# Designing a minibinder against an archaeal LexA-type DNA-binding domain

The target was an archaeal protein containing a LexA repressor DNA-binding domain, and the sequence used may represent only one domain of it.

Target sequence: MDREDKLKEKAREVIENGDRPSARLLAEKMGWSKADIHRCLNILERRGEIKSYRKEVMKGEKMRMIGLNR

Starting binder, 75 residues: SLEKLEKEIRLTKKLLKDVEKRFGPKYIPVAKKILAAGYAGAKAEAEKIKRETGLSADNIDVILQMVLDVLEDIN

Computed backbone of the complex, before any changes:
Amino acid sequence: MDREDKLKEKAREVIENGDRPSARLLAEKMGWSKADIHRCLNILERRGEIKSYRKEVMKGEKMRMIGLNR
Amino acid sequence: SLEKLEKEIRLTKKLLKDVEKRFGPKYIPVAKKILAAGYAGAKAEAEKIKRETGLSADNIDVILQMVLDVLEDIN
């Protein structure tokens, strides 16, 4: 399983546990650098497997959020 | 405030260190230009850099996200 697929599966696990997956949360859970997370997210989004966006979440905080396409 | 300026300096130094470590020193100016463009201008600046340099579009796109993280954390 390549790194992008491992990241996607972790995002699915986060969603199944009732949380909202963000690049920051996924970096924490995977133990990966933010650069590696963003590279993998860019690849997955380019492949059409996720969509990402930045919007205010809580207390005015913004972060890169992830939604799975399938 | 002095506290906000100190946070901005700290986060900027870490960003540039991370960019240099991951992509090499030739990408430091890329991070600096995108950071200077601010949150609203960062994407346009990244696209401009792709057009104006022979640097990797994929690397520039990763750096864009890293800079956006810093800009959000500074606030």
């Amino acid at each position: 399983m390549d790194r992008e697929d491992k990241l996607k599966e972790k995002a699915r696990e986060v969603i199944e546990n009732g949380d909202r997956p963000s690049a920051r949360l996924l970096a924490e859970k995977m133990g990966w650098s933010k650069a590696d997370i963003h590279r993998c997210l860019n690849i997955l989004e380019r492949r059409g497997e996720i969509k990402s966006y930045r919007k205010e979440v809580m207390k005015g905080e913004k972060m890169r959020m992830i939604g799975l396409n399938r | 405030s002095l506290e906000k300026l100190e946070k901005e300096i700290r986060l900027t130094k870490k960003l540039l260190k991370d960019v240099e470590k991951r992509f090499g020193p030739k990408y430091i100016p890329v991070a600096k230009k995108i950071l200077a463009a601010g949150y609203a201008g960062a994407k346009a600046e990244a696209e401009k850099i792709k057009r104006e340099t022979g640097l990797s579009a994929d690397n520039i796109d990763v750096i864009l996200q890293m800079v956006l993280d810093v800009l959000e954390d500074i606030n």

The target site had a helical part, comprising Lys34, Ala35, Asp36, His38, Arg39, Asn42 and Arg46, and a strand-and-loop part that included Arg54, Lys62 and Arg64. The starting binder met this largely basic surface mainly with its fourth helix.

All structures and binding outcomes here came from computation, and none was measured. Each mutant was made from the best design so far, called the parent, and compared with it.

## 1. R22E

Arg22, in the binder's first helix, hydrogen-bonded to target Ser33, lay against Ala35 and formed a salt bridge with Asp36. Here R22E greatly raised predicted binding, and the mutant became the parent.

Glu22 kept the contact with target Ala35 and paired with Arg39, which lost its hydrogen bond to binder Asn59. An acid probably suited this basic surface better than an arginine, even at the price of sitting near the like charge of target Asp36.

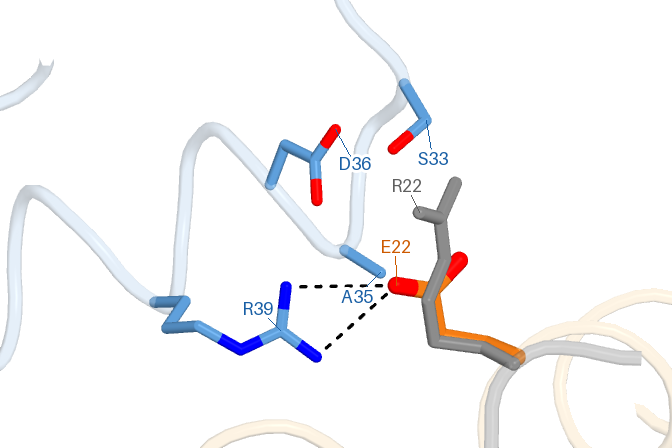
R22E, with the old side chain in gray, the new one in orange, and target Ser33, Ala35, Asp36 and Arg39 in blue. Throughout, dashed lines are the polar contacts of just the one model drawn; only those that persist from model to model count as bonds in the text.

## 2. Q65R

Gln65, in the binder's fourth helix, rested against target His38 and Arg64 and hydrogen-bonded to Arg54 through both backbone and side chain. When assessed against the target, Q65R was predicted to bind far less strongly than the parent, and it was dropped.

Arg65 gained a salt bridge with target Glu45 but gave up the hydrogen bonds and brought positive charge close to Arg54 and Arg64. Repulsion and the missing bonds likely outweighed the new pairing.

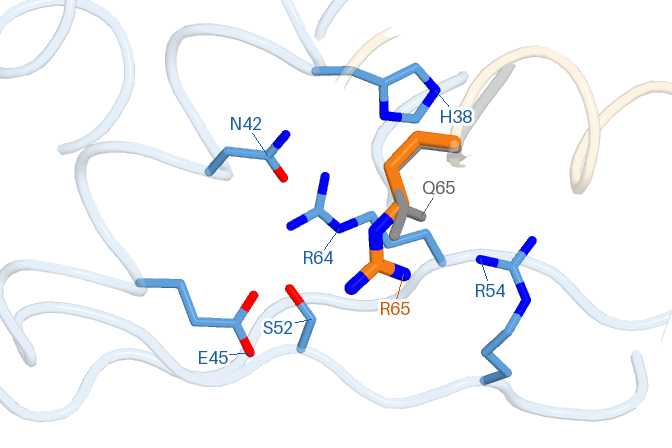
Q65R with target His38, Asn42, Glu45, Ser52, Arg54 and Arg64.

## 3. K14E/E72Y

Binder Lys14, in the first helix, had no lasting contact with the target. Binder Glu72, in the fourth, formed a salt bridge with target Arg54, touched Lys62 and hydrogen-bonded to the Met63 backbone. The K14E/E72Y mutant showed better predicted binding, and both substitutions were carried forward.

Tyr72 lay across target Glu56, Gly60, Glu61 and Lys62, while binder Glu14 stayed out of contact. Binder Asp73 lost its salt bridge with target Arg24. The ring may have helped by covering the target's loop, although this mutant alone could not separate the two substitutions.

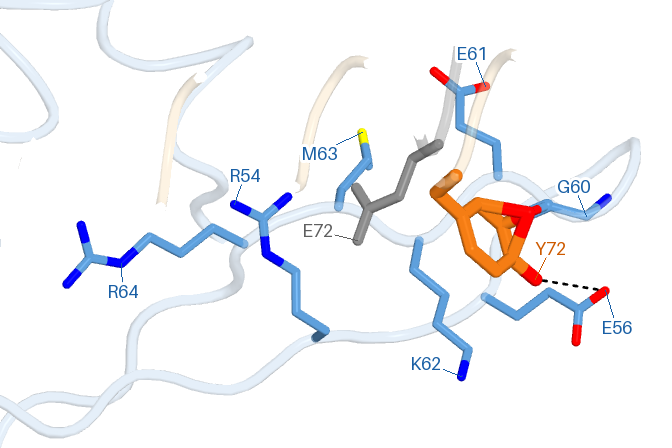
E72Y with target Arg54, Glu56 and the stretch from Gly60 to Arg64.

## 4. E22L

Binder Glu22 touched target Ala35, sat near Asp36 and paired with Arg39. Modelled against the target, E22L gave a large loss in affinity, so the parent was retained.

No reliable binding arrangement emerged, leaving the leucine's contacts unknown. Since both arginine and leucine fared much worse than glutamate, the negative charge itself probably mattered, beyond simply removing a positive one.

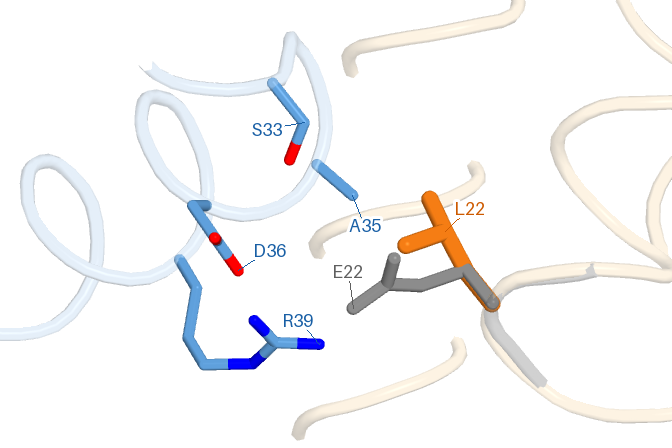
E22L laid onto the parent's pose, with target Ser33, Ala35, Asp36 and Arg39.

## 5. Y39E/D69H

Binder Tyr39, in the third helix, leaned on target Arg54. Binder Asp69, in the fourth, formed a salt bridge with that arginine and a hydrogen bond with target His38. For Y39E/D69H, predicted affinity fell far below the parent's, and neither substitution was kept.

The mutant could not be placed on the target with confidence. Changing both partners of Arg54 may have disrupted the interface, but neither substitution could be singled out.

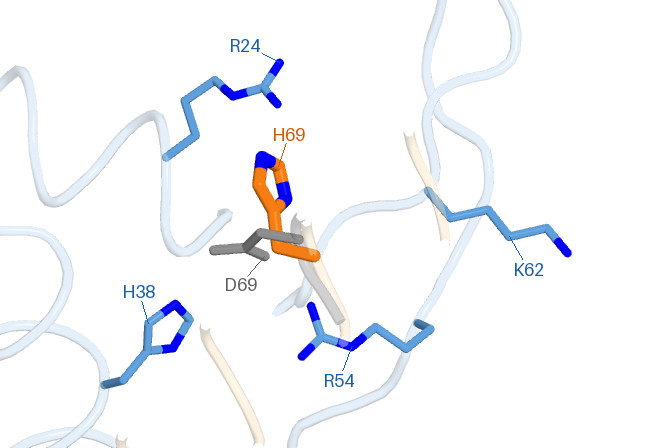
D69H with target Arg24, His38, Arg54 and Lys62.

## 6. D69Q

Binder Asp69, which linked target His38 and Arg54, was replaced on its own by glutamine. Here D69Q sharply lowered computed binding, and the parent stood.

Gln69 hydrogen-bonded to target Arg54 and the Lys62 backbone, and binder Asp73 regained its pairing with target Arg24. These contacts apparently could not replace a short, charged side chain that held both His38 and Arg54.

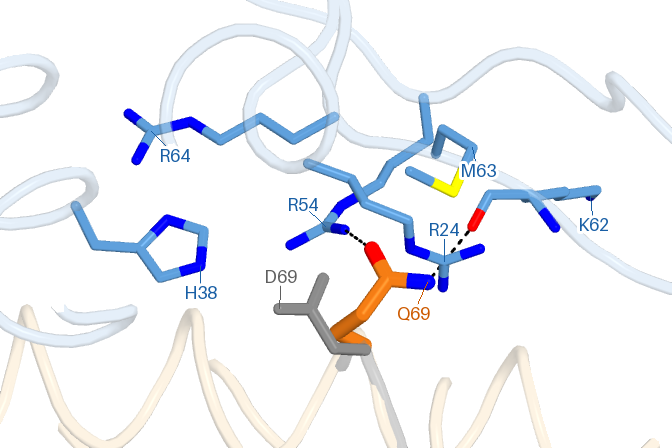
D69Q with target Arg24, His38, Arg54, Lys62, Met63 and Arg64.

## 7. S56D

Ser56 sat in a binder loop and made no persistent contact with the target. On assessment, S56D was predicted to bind about as strongly as the parent, and it was not adopted.

Asp56 also found no partner, suggesting that extra negative charge did little when placed away from the target's basic side chains.

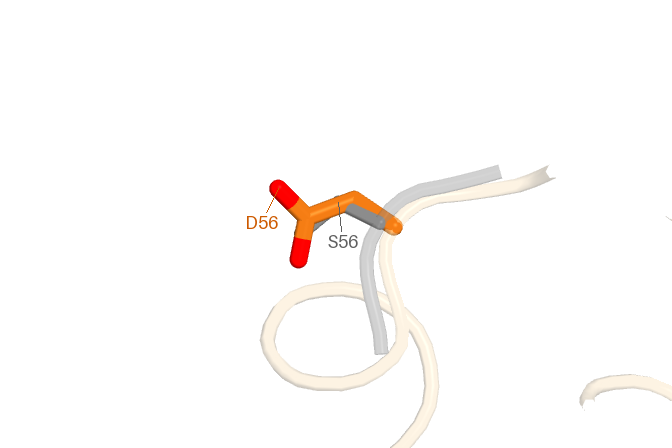
S56D, with no target residue near enough to be drawn.

## 8. M66L

Met66, in the binder's fourth helix, rested on target Ala35. The M66L mutant showed better modelled binding and became the parent.

Leu66 touched target Lys34 and His38 as well as Ala35, and binder Asn59 recovered its hydrogen bond to target Arg39. The branched, less flexible leucine probably fitted this patch of helix more snugly than methionine.

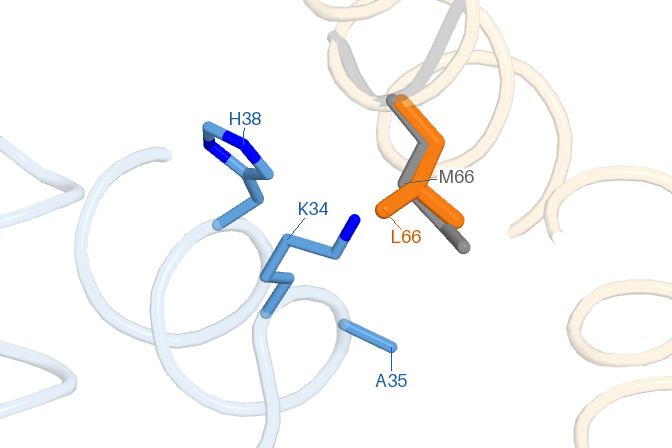
M66L with target Lys34, Ala35 and His38.

## 9. Y72F

In this parent, binder Tyr72 only grazed target Gly60 and Glu61. Evaluated against the target, Y72F gave essentially no change in predicted affinity, and tyrosine was retained.

Phe72 settled against the same target residues. The similar outcome suggested that the tyrosine hydroxyl contributed little.

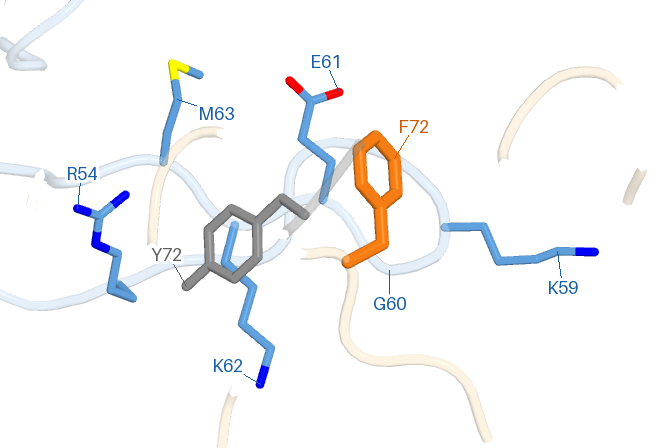
Y72F with target Arg54 and the stretch from Lys59 to Met63.

## 10. Q65S

Binder Gln65 still lay against target His38 and Arg64 and hydrogen-bonded to Arg54. For Q65S, computed affinity fell steeply relative to the parent, and the mutant was discarded.

Ser65 kept the contact with target His38 and its own backbone bond to Arg54, but lost the side-chain bond and the contact with Arg64. Binder Asn59 also released target Arg39. Together with Q65R, this suggested that the position needed glutamine's reach and hydrogen bonding without a positive charge.

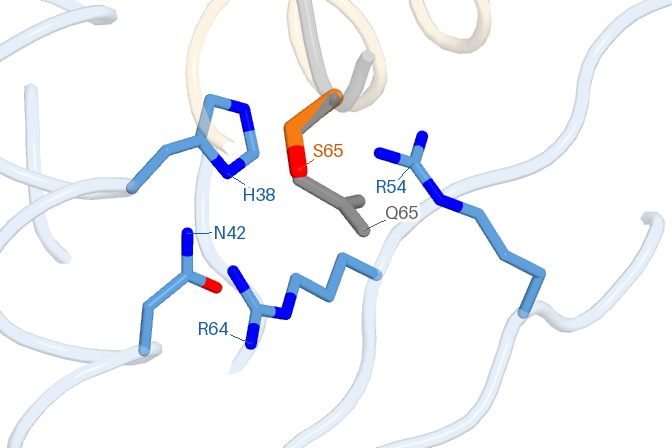
Q65S with target His38, Asn42, Arg54 and Arg64.

## 11. L66F

Binder Leu66 nestled against target Lys34, Ala35 and His38. Here L66F lowered predicted binding, so leucine stayed.

Phe66 touched the same residues, binder Asp18 gained a salt bridge with target Lys34, and binder Glu22 no longer sat close to target Asp36. These contacts did not explain the loss, though the bulkier ring may have fitted less well.

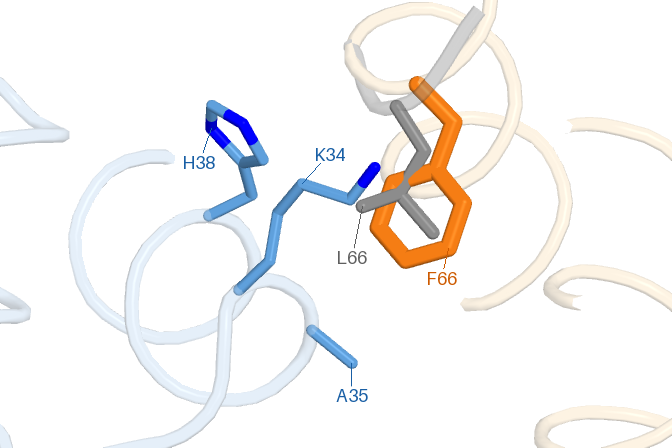
L66F with target Lys34, Ala35 and His38.

## 12. D69Q

Binder Asp69, still bonded to target His38 and Arg54, was again changed to glutamine, now alongside binder Leu66. Assessed in this background, D69Q was predicted to bind far less strongly than the parent and was dropped.

Gln69 again hydrogen-bonded to target Arg54 and the Lys62 backbone, without aspartate's salt bridge or its bond to His38. The preference for aspartate thus held with either residue at binder position 66.

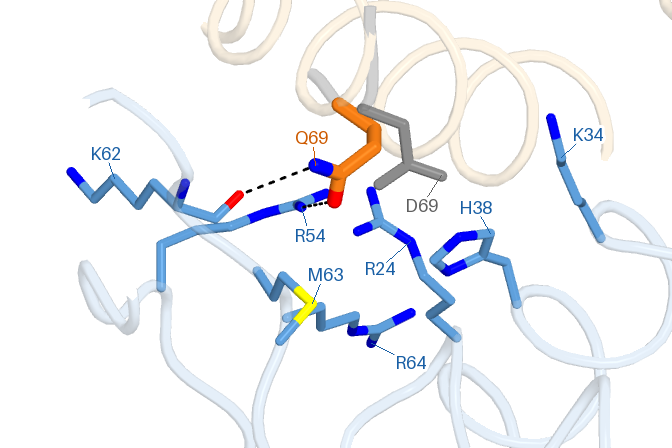
D69Q with target Arg24, Lys34, His38, Arg54, Lys62, Met63 and Arg64.

## 13. V62E/D73N

In the binder's fourth helix, Val62 sat against target Ala35 and Arg39, while binder Asp73 had no stable target contact. Modelled against the target, V62E/D73N gave a large loss in affinity, and the parent was kept.

The prediction yielded no trustworthy complex. Forcing a charge into valine's close-packed position was a plausible cause, even beside an arginine, but neither substitution was tested alone.

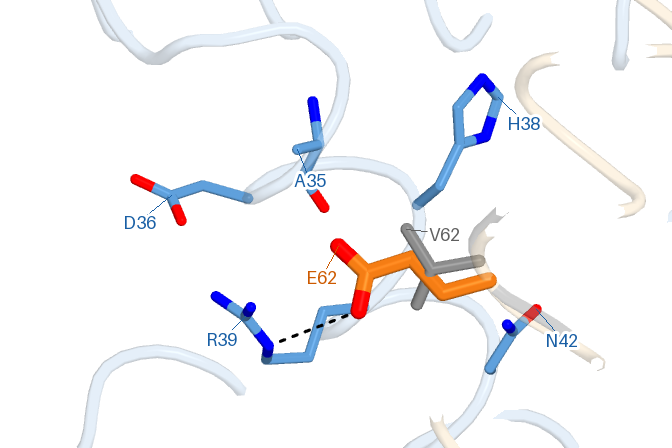
V62E with target Ala35, Asp36, His38, Arg39 and Asn42.

## 14. Y72E

Binder Tyr72, in light contact with target Gly60 and Glu61, was returned to the original glutamate. For Y72E, predicted affinity fell relative to the parent, so tyrosine remained.

Glu72 recovered its salt bridge with target Arg54, its contact with Lys62 and its bond to the Met63 backbone. Binder Asp73 again paired with target Arg24. These gains did not account for the decline. The reversal did isolate position 72, however, supporting a contribution from the aromatic ring in K14E/E72Y.

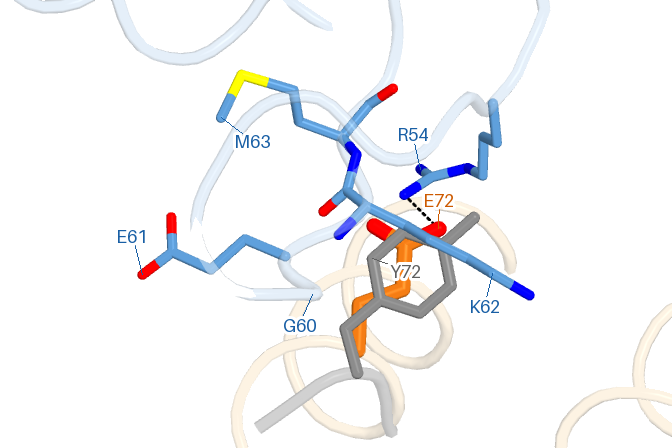
Y72E with target Arg54, Gly60, Glu61, Lys62 and Met63.

## 15. D69L

Binder Asp69, the polar partner of target His38 and Arg54, was replaced by leucine. Here D69L greatly lowered expected binding and was not carried forward.

The binder's position on the target was too uncertain to assign contacts. Leucine branches like aspartate, but its side chain forms neither salt bridges nor hydrogen bonds, so shape alone was probably insufficient.

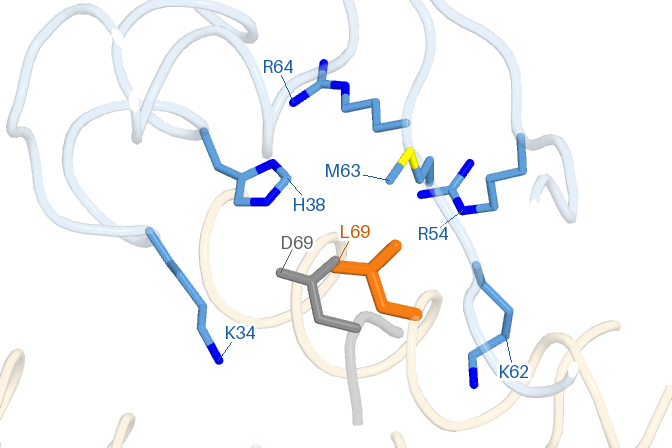
D69L with target Lys34, His38, Arg54, Lys62, Met63 and Arg64.

## 16. D69S

Binder Asp69, bridging target His38 and Arg54, was changed to serine. When assessed, D69S was predicted to bind far more weakly than the parent, which was retained.

Ser69 only brushed those target residues, and binder Leu66 lost its contact with target His38. Serine was probably too short, and like every other replacement tried here it lacked the negative charge.

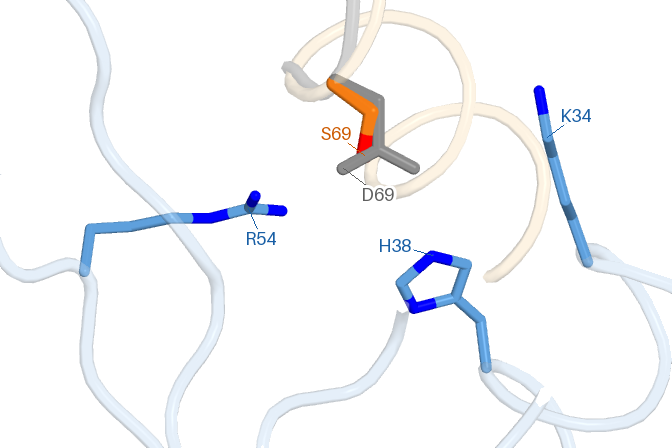
D69S with target Lys34, His38 and Arg54.

## The final design and what the target favored

The best design was the mutant from trial 8, carrying K14E/R22E/M66L/E72Y. It was predicted to bind far better than the starting binder, with a confidently modelled interface.

Final sequence: SLEKLEKEIRLTKELLKDVEKEFGPKYIPVAKKILAAGYAGAKAEAEKIKRETGLSADNIDVILQLVLDVLYDIN

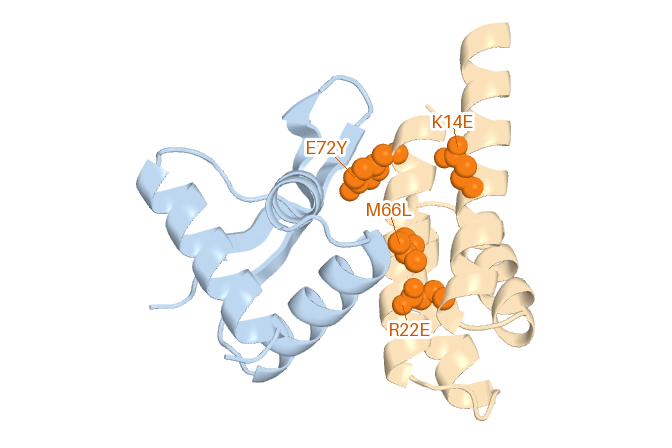
The final complex, with the target in pale blue, the binder in pale orange and side chains that differ from the start as orange spheres.

The predictions favored an interface carried by the binder's fourth helix. Its clearest needs were aspartate at 69, joining target His38 and Arg54, and glutamine at 65, reaching those residues and Arg64. Beside them, a medium-sized aliphatic leucine at 66 covered target Lys34, Ala35 and His38, and a compact valine at 62 met Ala35 and Arg39. Binder Tyr39, Asp58 and Asn59 engaged target Arg54, Arg46 and Arg39 respectively, although these positions, like 62, were never varied alone.

Glutamate was strongly favored at binder position 22, perhaps for its charge, even though its salt bridge with target Arg39 was absent from the final model. An aromatic ring was preferred at 72 despite tyrosine's light contact.

The predictions argued against arginine or leucine at binder position 22, a positive or very short side chain at 65, a bulky ring at 66, glutamate at 72 and any tested loss of the acid at 69. Negative charge appeared to help at particular positions facing this basic site, and brought no benefit at loop position 56.